A nanobody against a DNA ligase D phosphoesterase domain

A loop tryptophan is the landmark of this site on the DNA ligase D 3'-phosphoesterase domain-containing protein of an Acidobacteriota bacterium. A tyrosine follows it in the chain, and a nearby strand carries neighbouring arginines.

Target sequence: MVSRFKVHRHRTGRPHFDLRVIEGDRLRNWSLLRQPPVRSGERRLAVERESLAAADLDRRSFHEEAFGDGDVTTWDEGEVSVTLIGANKLVLDFQGTRLNGRYEIRRLRWYPGNRWLLLKA

Starting nanobody: QVQLVESGGSLVQPGGSLRLSCAASGRTSSILPIGWFRQAPGKEREFVAAIFWKSGRTNYADSAKGRFTLSRDNTKNTVYLQMNSLKPDDTAVYYCAALAIDSSDDYGNLLIYWGQGTQVTVSS

The two are predicted to dock like this:
């Protein structure tokens, strides 16, 4: 299924990246303390946050985060093909500037909650 | 690099107890959680228990709650899985596993380490 994504970089407060992906009628949201993978084989810990409505991709990206304690910039954006593999894994084929190609994000069972591993294949 | 060596797997009777050990070596300061997975013949590898290196907090799969206790030796890089009230369904190869950060990368890479496995058999 072809969808949209955005990645925002937050430079102050608690520096981090937010990866947001439209999946059906919801906006999935993962926070990463480190830059998302850009080279094959790179893996990052991601923390899933509360999902929002898909319509909020552009609204939340521009209005709410732009008023934070520091720089919030669009680090990447584009189309993404999303394939669900059960509740605990997505295959993401990004068509962004920095995120391009096949990625996987899967739930880390070591953790009792919302922790995921993001991998560029 | 991190190396994980399991020990303690054995044959025990139903209702018995067994303690597994996992000794971690190498760059152990990079470990986030460490714990145990298991794999029975013909089944997928499943999570059992983990302890978070910094906080000492634990997480248990439902099948392990109340019967298994994960602990660590603060002076040695060793974690222990105490297994009580063992059942035939607990028969599996038990693997120690850890998530770690490789700081040789500018952005740090998340790495997964596995031990060789230790066989636990619960049978009369």
């Amino acid at each position: 299924m072809v969808s949209r994504f955005k990645v925002h970089r937050h430079r102050t407060g608690r520096p981090h990246f937010d990866l947001r992906v439209i999946e059906g009628d919801r906006l999935r949201n993962w926070s990463l303390l480190r830059q998302p993978p850009v080279r094959s084989g790179e893996r990052r810990l991601a923390v899933e946050r509360e999902s929002l409505a898909a319509a909020d991709l552009d609204r939340r990206s521009f209005h709410e985060e732009a008023f934070g304690d520091g720089d919030v910039t669009t680090w990447d954006e584009g189309e993404v093909s999303v394939t669900l593999i059960g509740a605990n894994k997505l295959v993401l084929d990004f068509q962004g500037t920095r995120l391009n190609g096949r990625y996987e994000i899967r739930r880390l069972r070591w953790y009792p909650g919302n922790r995921w591993l993001l991998l560029k294949a | 690099q991190v190396q994980l060596v399991e020990s303690g797997g054995s044959l025990v009777q139903p209702g018995g107890s067994l303690r597994l050990s996992c000794a971690a070596s190498g760059r152990t300061s990079s470990i986030l959680p460490i714990g145990w997975f298991r794999q029975a013949p013909g089944k997928e590898r499943e999570f059992v228990a983990a302890i978070f290196w910094k906080s000492g907090r634990t997480n248990y799969a439902d099948s392990a709650k109340g019967r298994f206790t994960l602990s660590r030796d603060n002076t040695k890089n060793t974690v222990y899985l105490q297994m009580n009230s063992l059942k035939p369904d607990d028969t599996a190869v038990y693997y120690c596993a850890a998530l770690a950060i490789d700081s040789s990368d500018d952005y740090g890479n998340l790495l997964i380490y596995w031990g060789q496995g230790t066989q636990v058999t619960v049978s009369s």

Residues are numbered sequentially along each chain, not by an antibody scheme. The starting binder surrounds target Trp110 with Pro33 of CDR1, framework residues Phe37 and Phe47, Ala50 of CDR2, and Ala97, Leu99 and Ile112 of CDR3. CDR3 also meets the target strand from Arg43 to Leu45.

All structures and outcomes here are computed predictions, and none has been measured. Each mutant carries substitutions in the binder and is compared with the template, the best design up to that point.

1. Tryptophan in place of Asn59 is predicted to weaken binding. This CDR2 asparagine hydrogen-bonds to the backbone of target Trp110 and rests against target Pro112, whereas the mutant has no reliable placement. An indole is probably too bulky to stand in for the small amide. The template keeps Asn59.

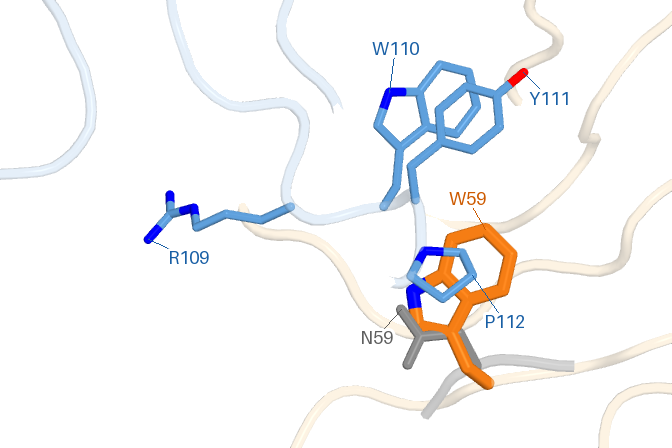
Tryptophan in place of Asn59 beside target Arg109 to Pro112, with the old side chain gray, the new one orange and target residues blue. Throughout, dashed lines are the polar contacts of just the one model drawn; the text counts only contacts that most of the models share.

2. Phenylalanine in place of Asn59, glutamate in place of Leu110 and aspartate in place of Leu111 are together predicted to be very damaging. Binder Leu110 pairs its backbone with that of target Arg43 and lies against target Arg43, Leu45 and Leu117, while binder Leu111 has no consistent partner. The mutant cannot be placed with confidence. Charge in a greasy patch and loss of the Asn59 hydrogen bond are both plausible causes, and the template stays.

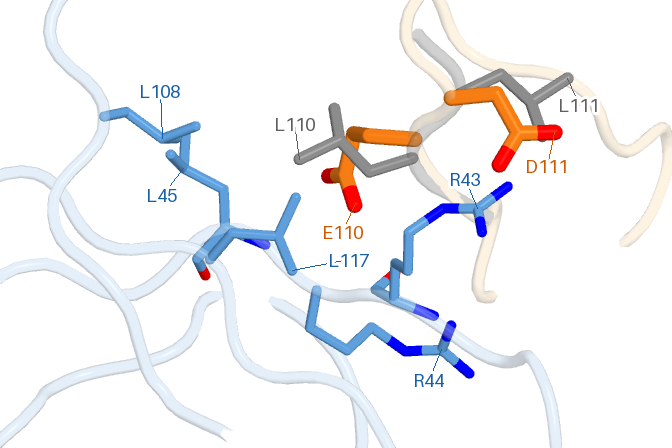
Glutamate in place of Leu110 and aspartate in place of Leu111, overlaid on the template's pose near target Arg43, Leu45 and Leu117.

3. Lysine in place of Pro33 is predicted to destabilize the complex severely. The proline nestles against the rings of target Trp110 and Tyr111, and with lysine no dependable arrangement emerges. This aromatic corner probably offers a charged amine too little to make up for lost water. The substitution is dropped.

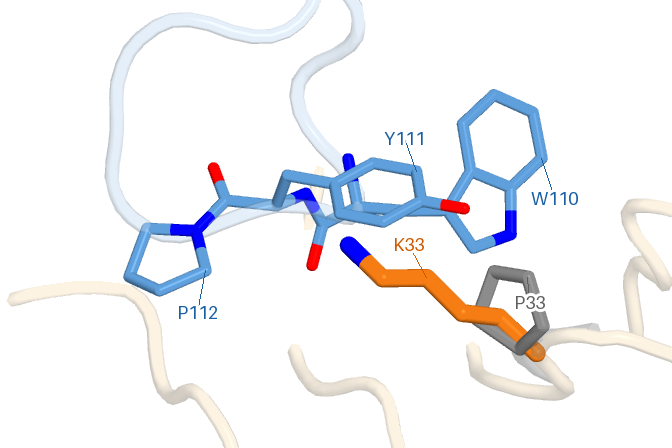
Lysine in place of Pro33, superimposed on the template's pose beside target Trp110 and Tyr111.

4. With arginine in place of Pro33, binding is predicted to weaken sharply. Arginine can stack on rings like those of target Trp110 and Tyr111, yet the proline's contacts again give way to an uncertain model. Both mutants suggest that a long cation fits poorly here, and the template is unchanged.

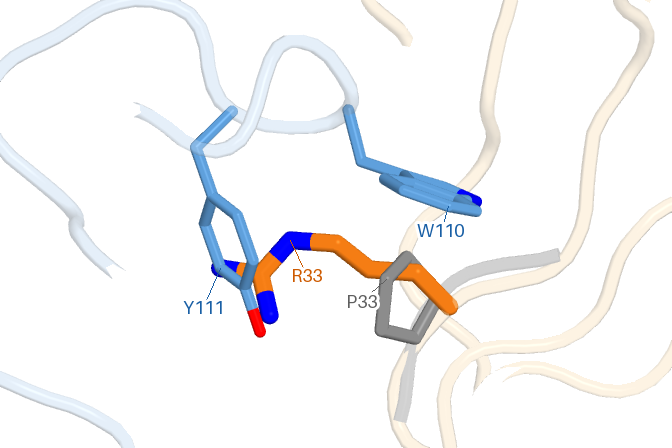
Arginine in place of Pro33, overlaid on the template's pose next to target Trp110 and Tyr111.

5. Isoleucine in place of Leu110 is predicted to strengthen binding. It preserves the backbone pairing with target Arg43 and the packing against target Arg43, Leu45 and Leu117, while adding a hydrogen bond from its backbone to that arginine and contact with target Arg44. Branching at the beta carbon favors an extended backbone, which may suit pairing with a strand. This mutant becomes the template.

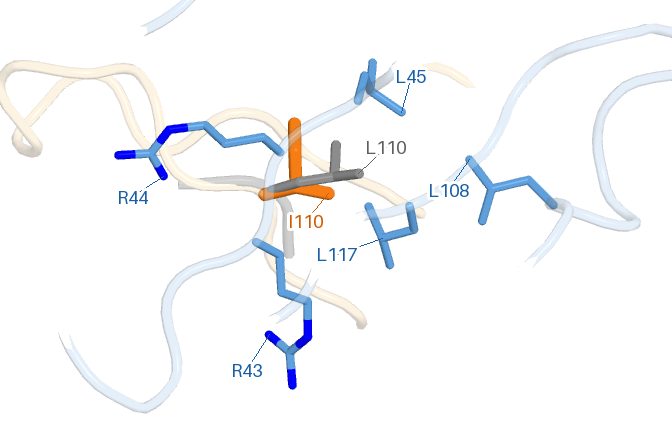
Isoleucine in place of Leu110, among target Arg43, Arg44, Leu45 and Leu117.

6. Glutamine in place of Phe52, together with glutamate in place of Tyr107, is predicted to be advantageous. In CDR2, Gln52 retains contact with target Tyr111 and hydrogen-bonds to the backbone of target Trp110, as binder Asn59 ceases to. In CDR3, Glu107 exchanges the tyrosine's packing against target Gln35 and Arg44 for a hydrogen bond from its backbone to that arginine. An acid plausibly suits these basic surroundings, but the credit cannot be divided. Both substitutions are carried forward.

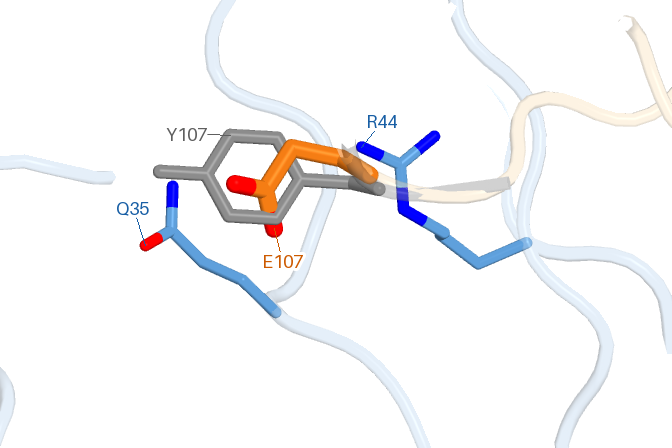
Glutamate in place of Tyr107, with target Gln35 and Arg44.

7. Valine in place of Ala97 and glutamate in place of Asn109 are jointly predicted to be highly harmful. In the template, Ala97 touches target Trp110, while Asn109 lies against target Glu42 and hydrogen-bonds to the backbone of target Arg43. The mutant's placement is unresolved. Valine may crowd the tryptophan, or the glutamates may repel each other. Neither substitution is kept.

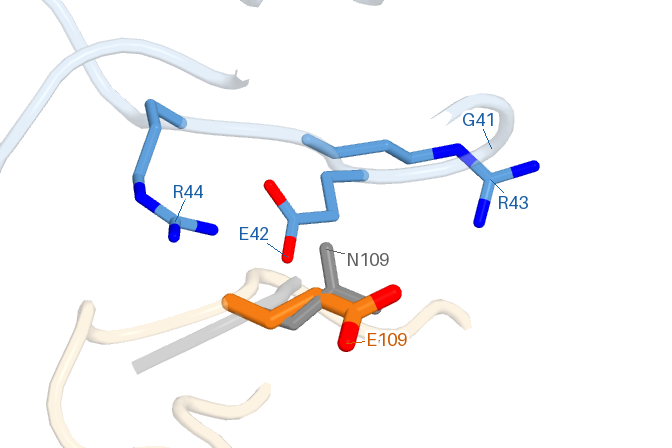
Glutamate in place of Asn109, alongside target Gly41 to Arg44.

8. The combination of phenylalanine in place of Gln52, threonine in place of Arg57 and asparagine in place of Glu107 is predicted to destabilize the complex. Phe52 still meets target Tyr111, but the hydrogen bond to the backbone of target Trp110 returns to binder Asn59. Asn107 loses the bond to target Arg44 and only grazes it and target Arg34 and Gln35. Position 57 has no steady contact either way, making the other substitutions likelier causes. The template stands.

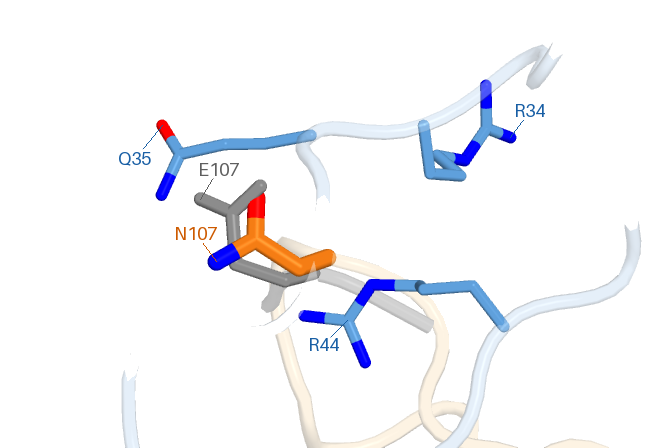
Asparagine in place of Glu107, near target Arg34, Gln35 and Arg44.

9. Arginine in place of Leu32 is predicted to be severely damaging. The CDR1 leucine merely brushes target Leu45 and Tyr111, and the arginine brushes only the latter. Meanwhile, binder Ile112 shifts from target Arg43 to target Trp110. These small changes do not explain so large an effect. Leu32 is retained.

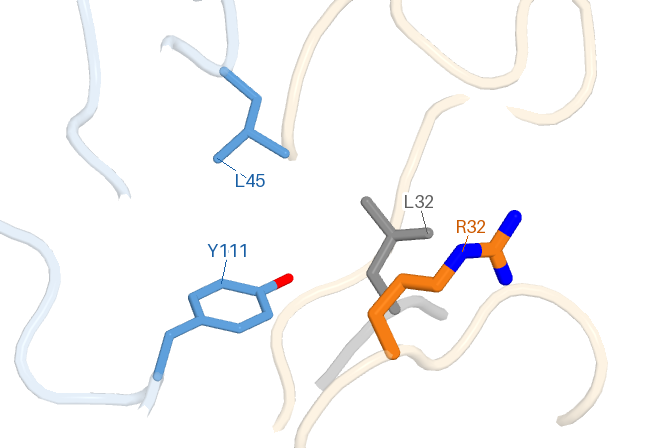
Arginine in place of Leu32, with target Leu45 and Tyr111.

10. Isoleucine in place of Pro33, arginine in place of Lys54 and serine in place of Asp105 are together predicted to stabilize the complex. Like proline, Ile33 lies against target Trp110 and Tyr111. Position 54 remains without a steady partner, Ser105 gains a faint contact with target Arg39, and the hydrogen bond to the backbone of target Trp110 passes from binder Gln52 to Asn59. The contacts single out no cause, and all three substitutions enter the template.

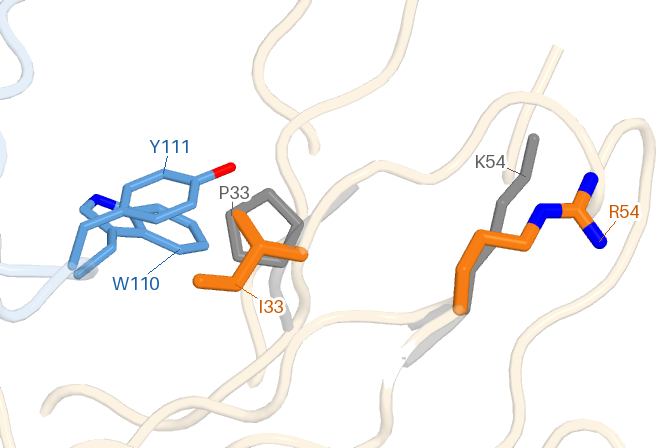
Isoleucine in place of Pro33 and arginine in place of Lys54, shown with target Trp110 and Tyr111.

11. Proline in place of Ser103, with aspartate in place of Glu107, is predicted to be tolerated, leaving binding about the same. By now Glu107 forms a salt bridge with target Arg44 and a hydrogen bond to target Gln35. Asp107 keeps the bridge and trades the Gln35 bond for a salt bridge with target Arg39, perhaps an even exchange. Both acids sit close to the like charge of target Glu42, and position 103 makes no lasting contact. The template is unchanged.

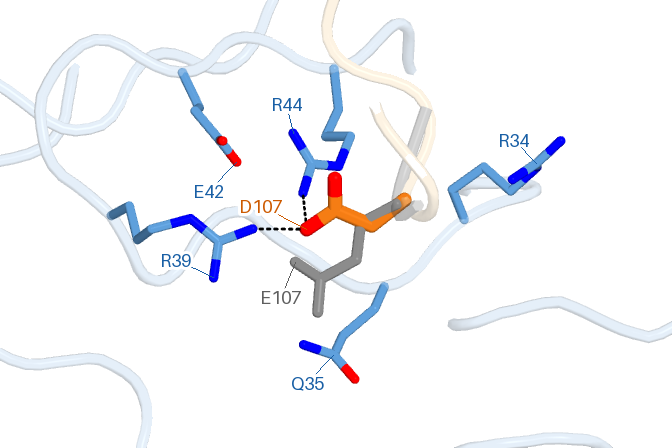
Aspartate in place of Glu107, among target Gln35, Arg39, Glu42 and Arg44.

12. Proline in place of Ile33 is predicted to be harmless, with no clear gain or loss. Either residue contacts target Trp110 and Tyr111, though the hydrogen bond to the tryptophan's backbone moves from binder Asn59 back to Gln52. This reversal suggests that Ile33 alone does not account for the gain in mutant 10. The template keeps isoleucine.

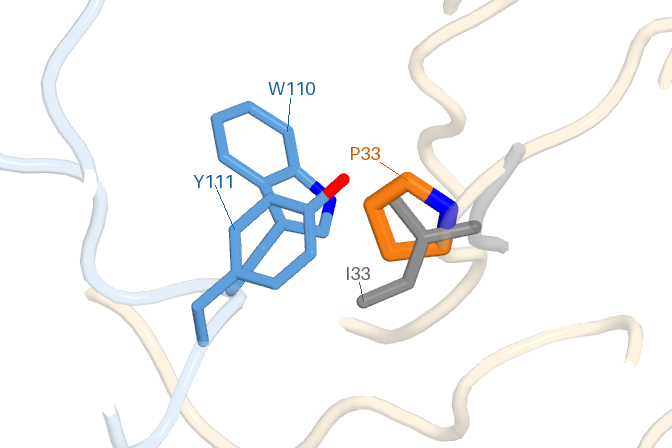
Proline in place of Ile33, beside target Trp110 and Tyr111.

13. For isoleucine in place of Gln52, the prediction is weaker binding. Both side chains touch target Tyr111, but binder Ile33 loses contact with that ring and binder Ile110 with target Leu117. Gln52 makes no hydrogen bond to the target in this template, so disturbed packing is the likelier explanation. Glutamine stays.

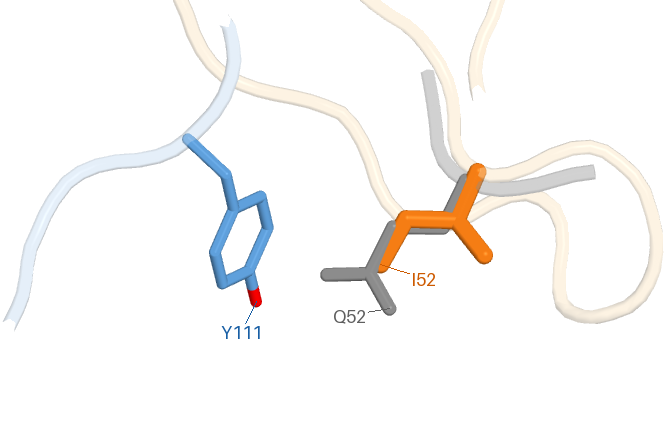
Isoleucine in place of Gln52, next to target Tyr111.

14. Phenylalanine in place of Ile110 is predicted to destabilize the complex greatly. The ring still reaches target Arg43, Arg44 and Leu45, but the hydrogen bonds to target Arg43 and contact with target Leu117 disappear, as does the bond from binder Asn59 to target Trp110. The larger side chain probably pries CDR3 away from the strand. Ile110 remains.

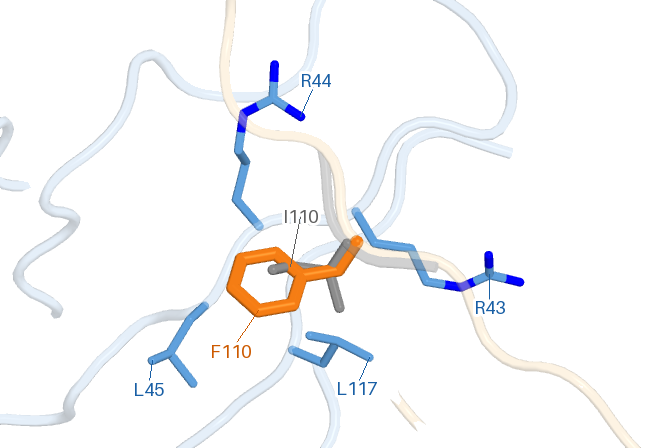
Phenylalanine in place of Ile110, with target Arg43, Arg44, Leu45 and Leu117.

15. Phenylalanine in place of Ala50 is predicted to be very harmful. Position 50 still touches target Trp110, but binder Ala97 no longer does. Binder Phe47 parts from target Arg109, and binder Leu99 moves from target Leu108 to target Tyr111. The ring seems to take space that the tryptophan needs, and the template keeps alanine.

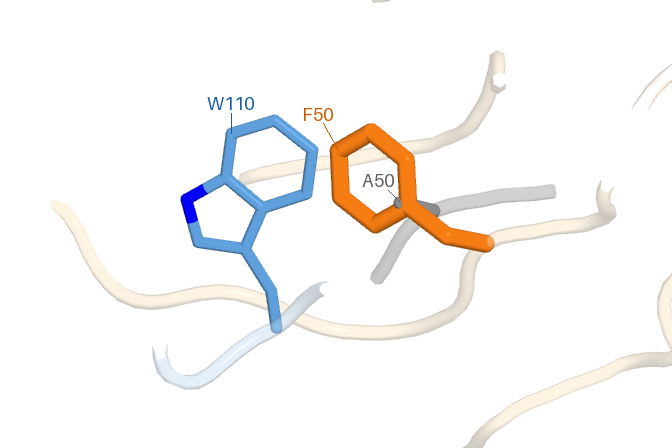
Phenylalanine in place of Ala50, beside target Trp110.

The best design overall is mutant 10, which is predicted to bind far more strongly than the starting nanobody, through a confidently modelled interface. It carries the substitutions to Ile33, Gln52, Arg54, Ser105, Glu107 and Ile110.

Final nanobody: QVQLVESGGSLVQPGGSLRLSCAASGRTSSILIIGWFRQAPGKEREFVAAIQWRSGRTNYADSAKGRFTLSRDNTKNTVYLQMNSLKPDDTAVYYCAALAIDSSSDEGNILIYWGQGTQVTVSS

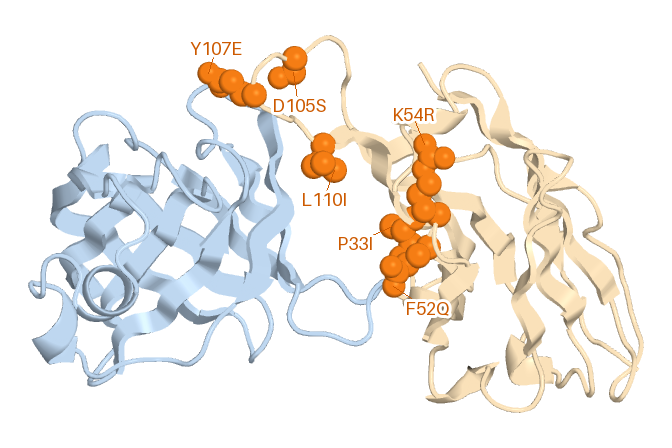
The whole final complex, with the target pale blue, the binder pale orange and side chains that differ from the start as orange spheres.

The predictions favor a roomy nonpolar pocket for target Trp110, lined by binder Phe37, Phe47 and Leu99, with alanine at 50 and perhaps at 97, and proline or isoleucine at 33. At its rim they favor the binder amides Gln52 and Asn59, either of which can hydrogen-bond to the target loop's backbone.

Along the target strand, they favor isoleucine at binder position 110, combining backbone pairing with aliphatic packing, and apparently either acid at 107, facing target Arg44. Neutral Asn109 is the safer binder choice beside target Glu42, although it is never varied alone. They disfavor bulky aromatics at binder positions 50, 59 and 110, isoleucine at 52, arginine at 32, and lysine or arginine at 33.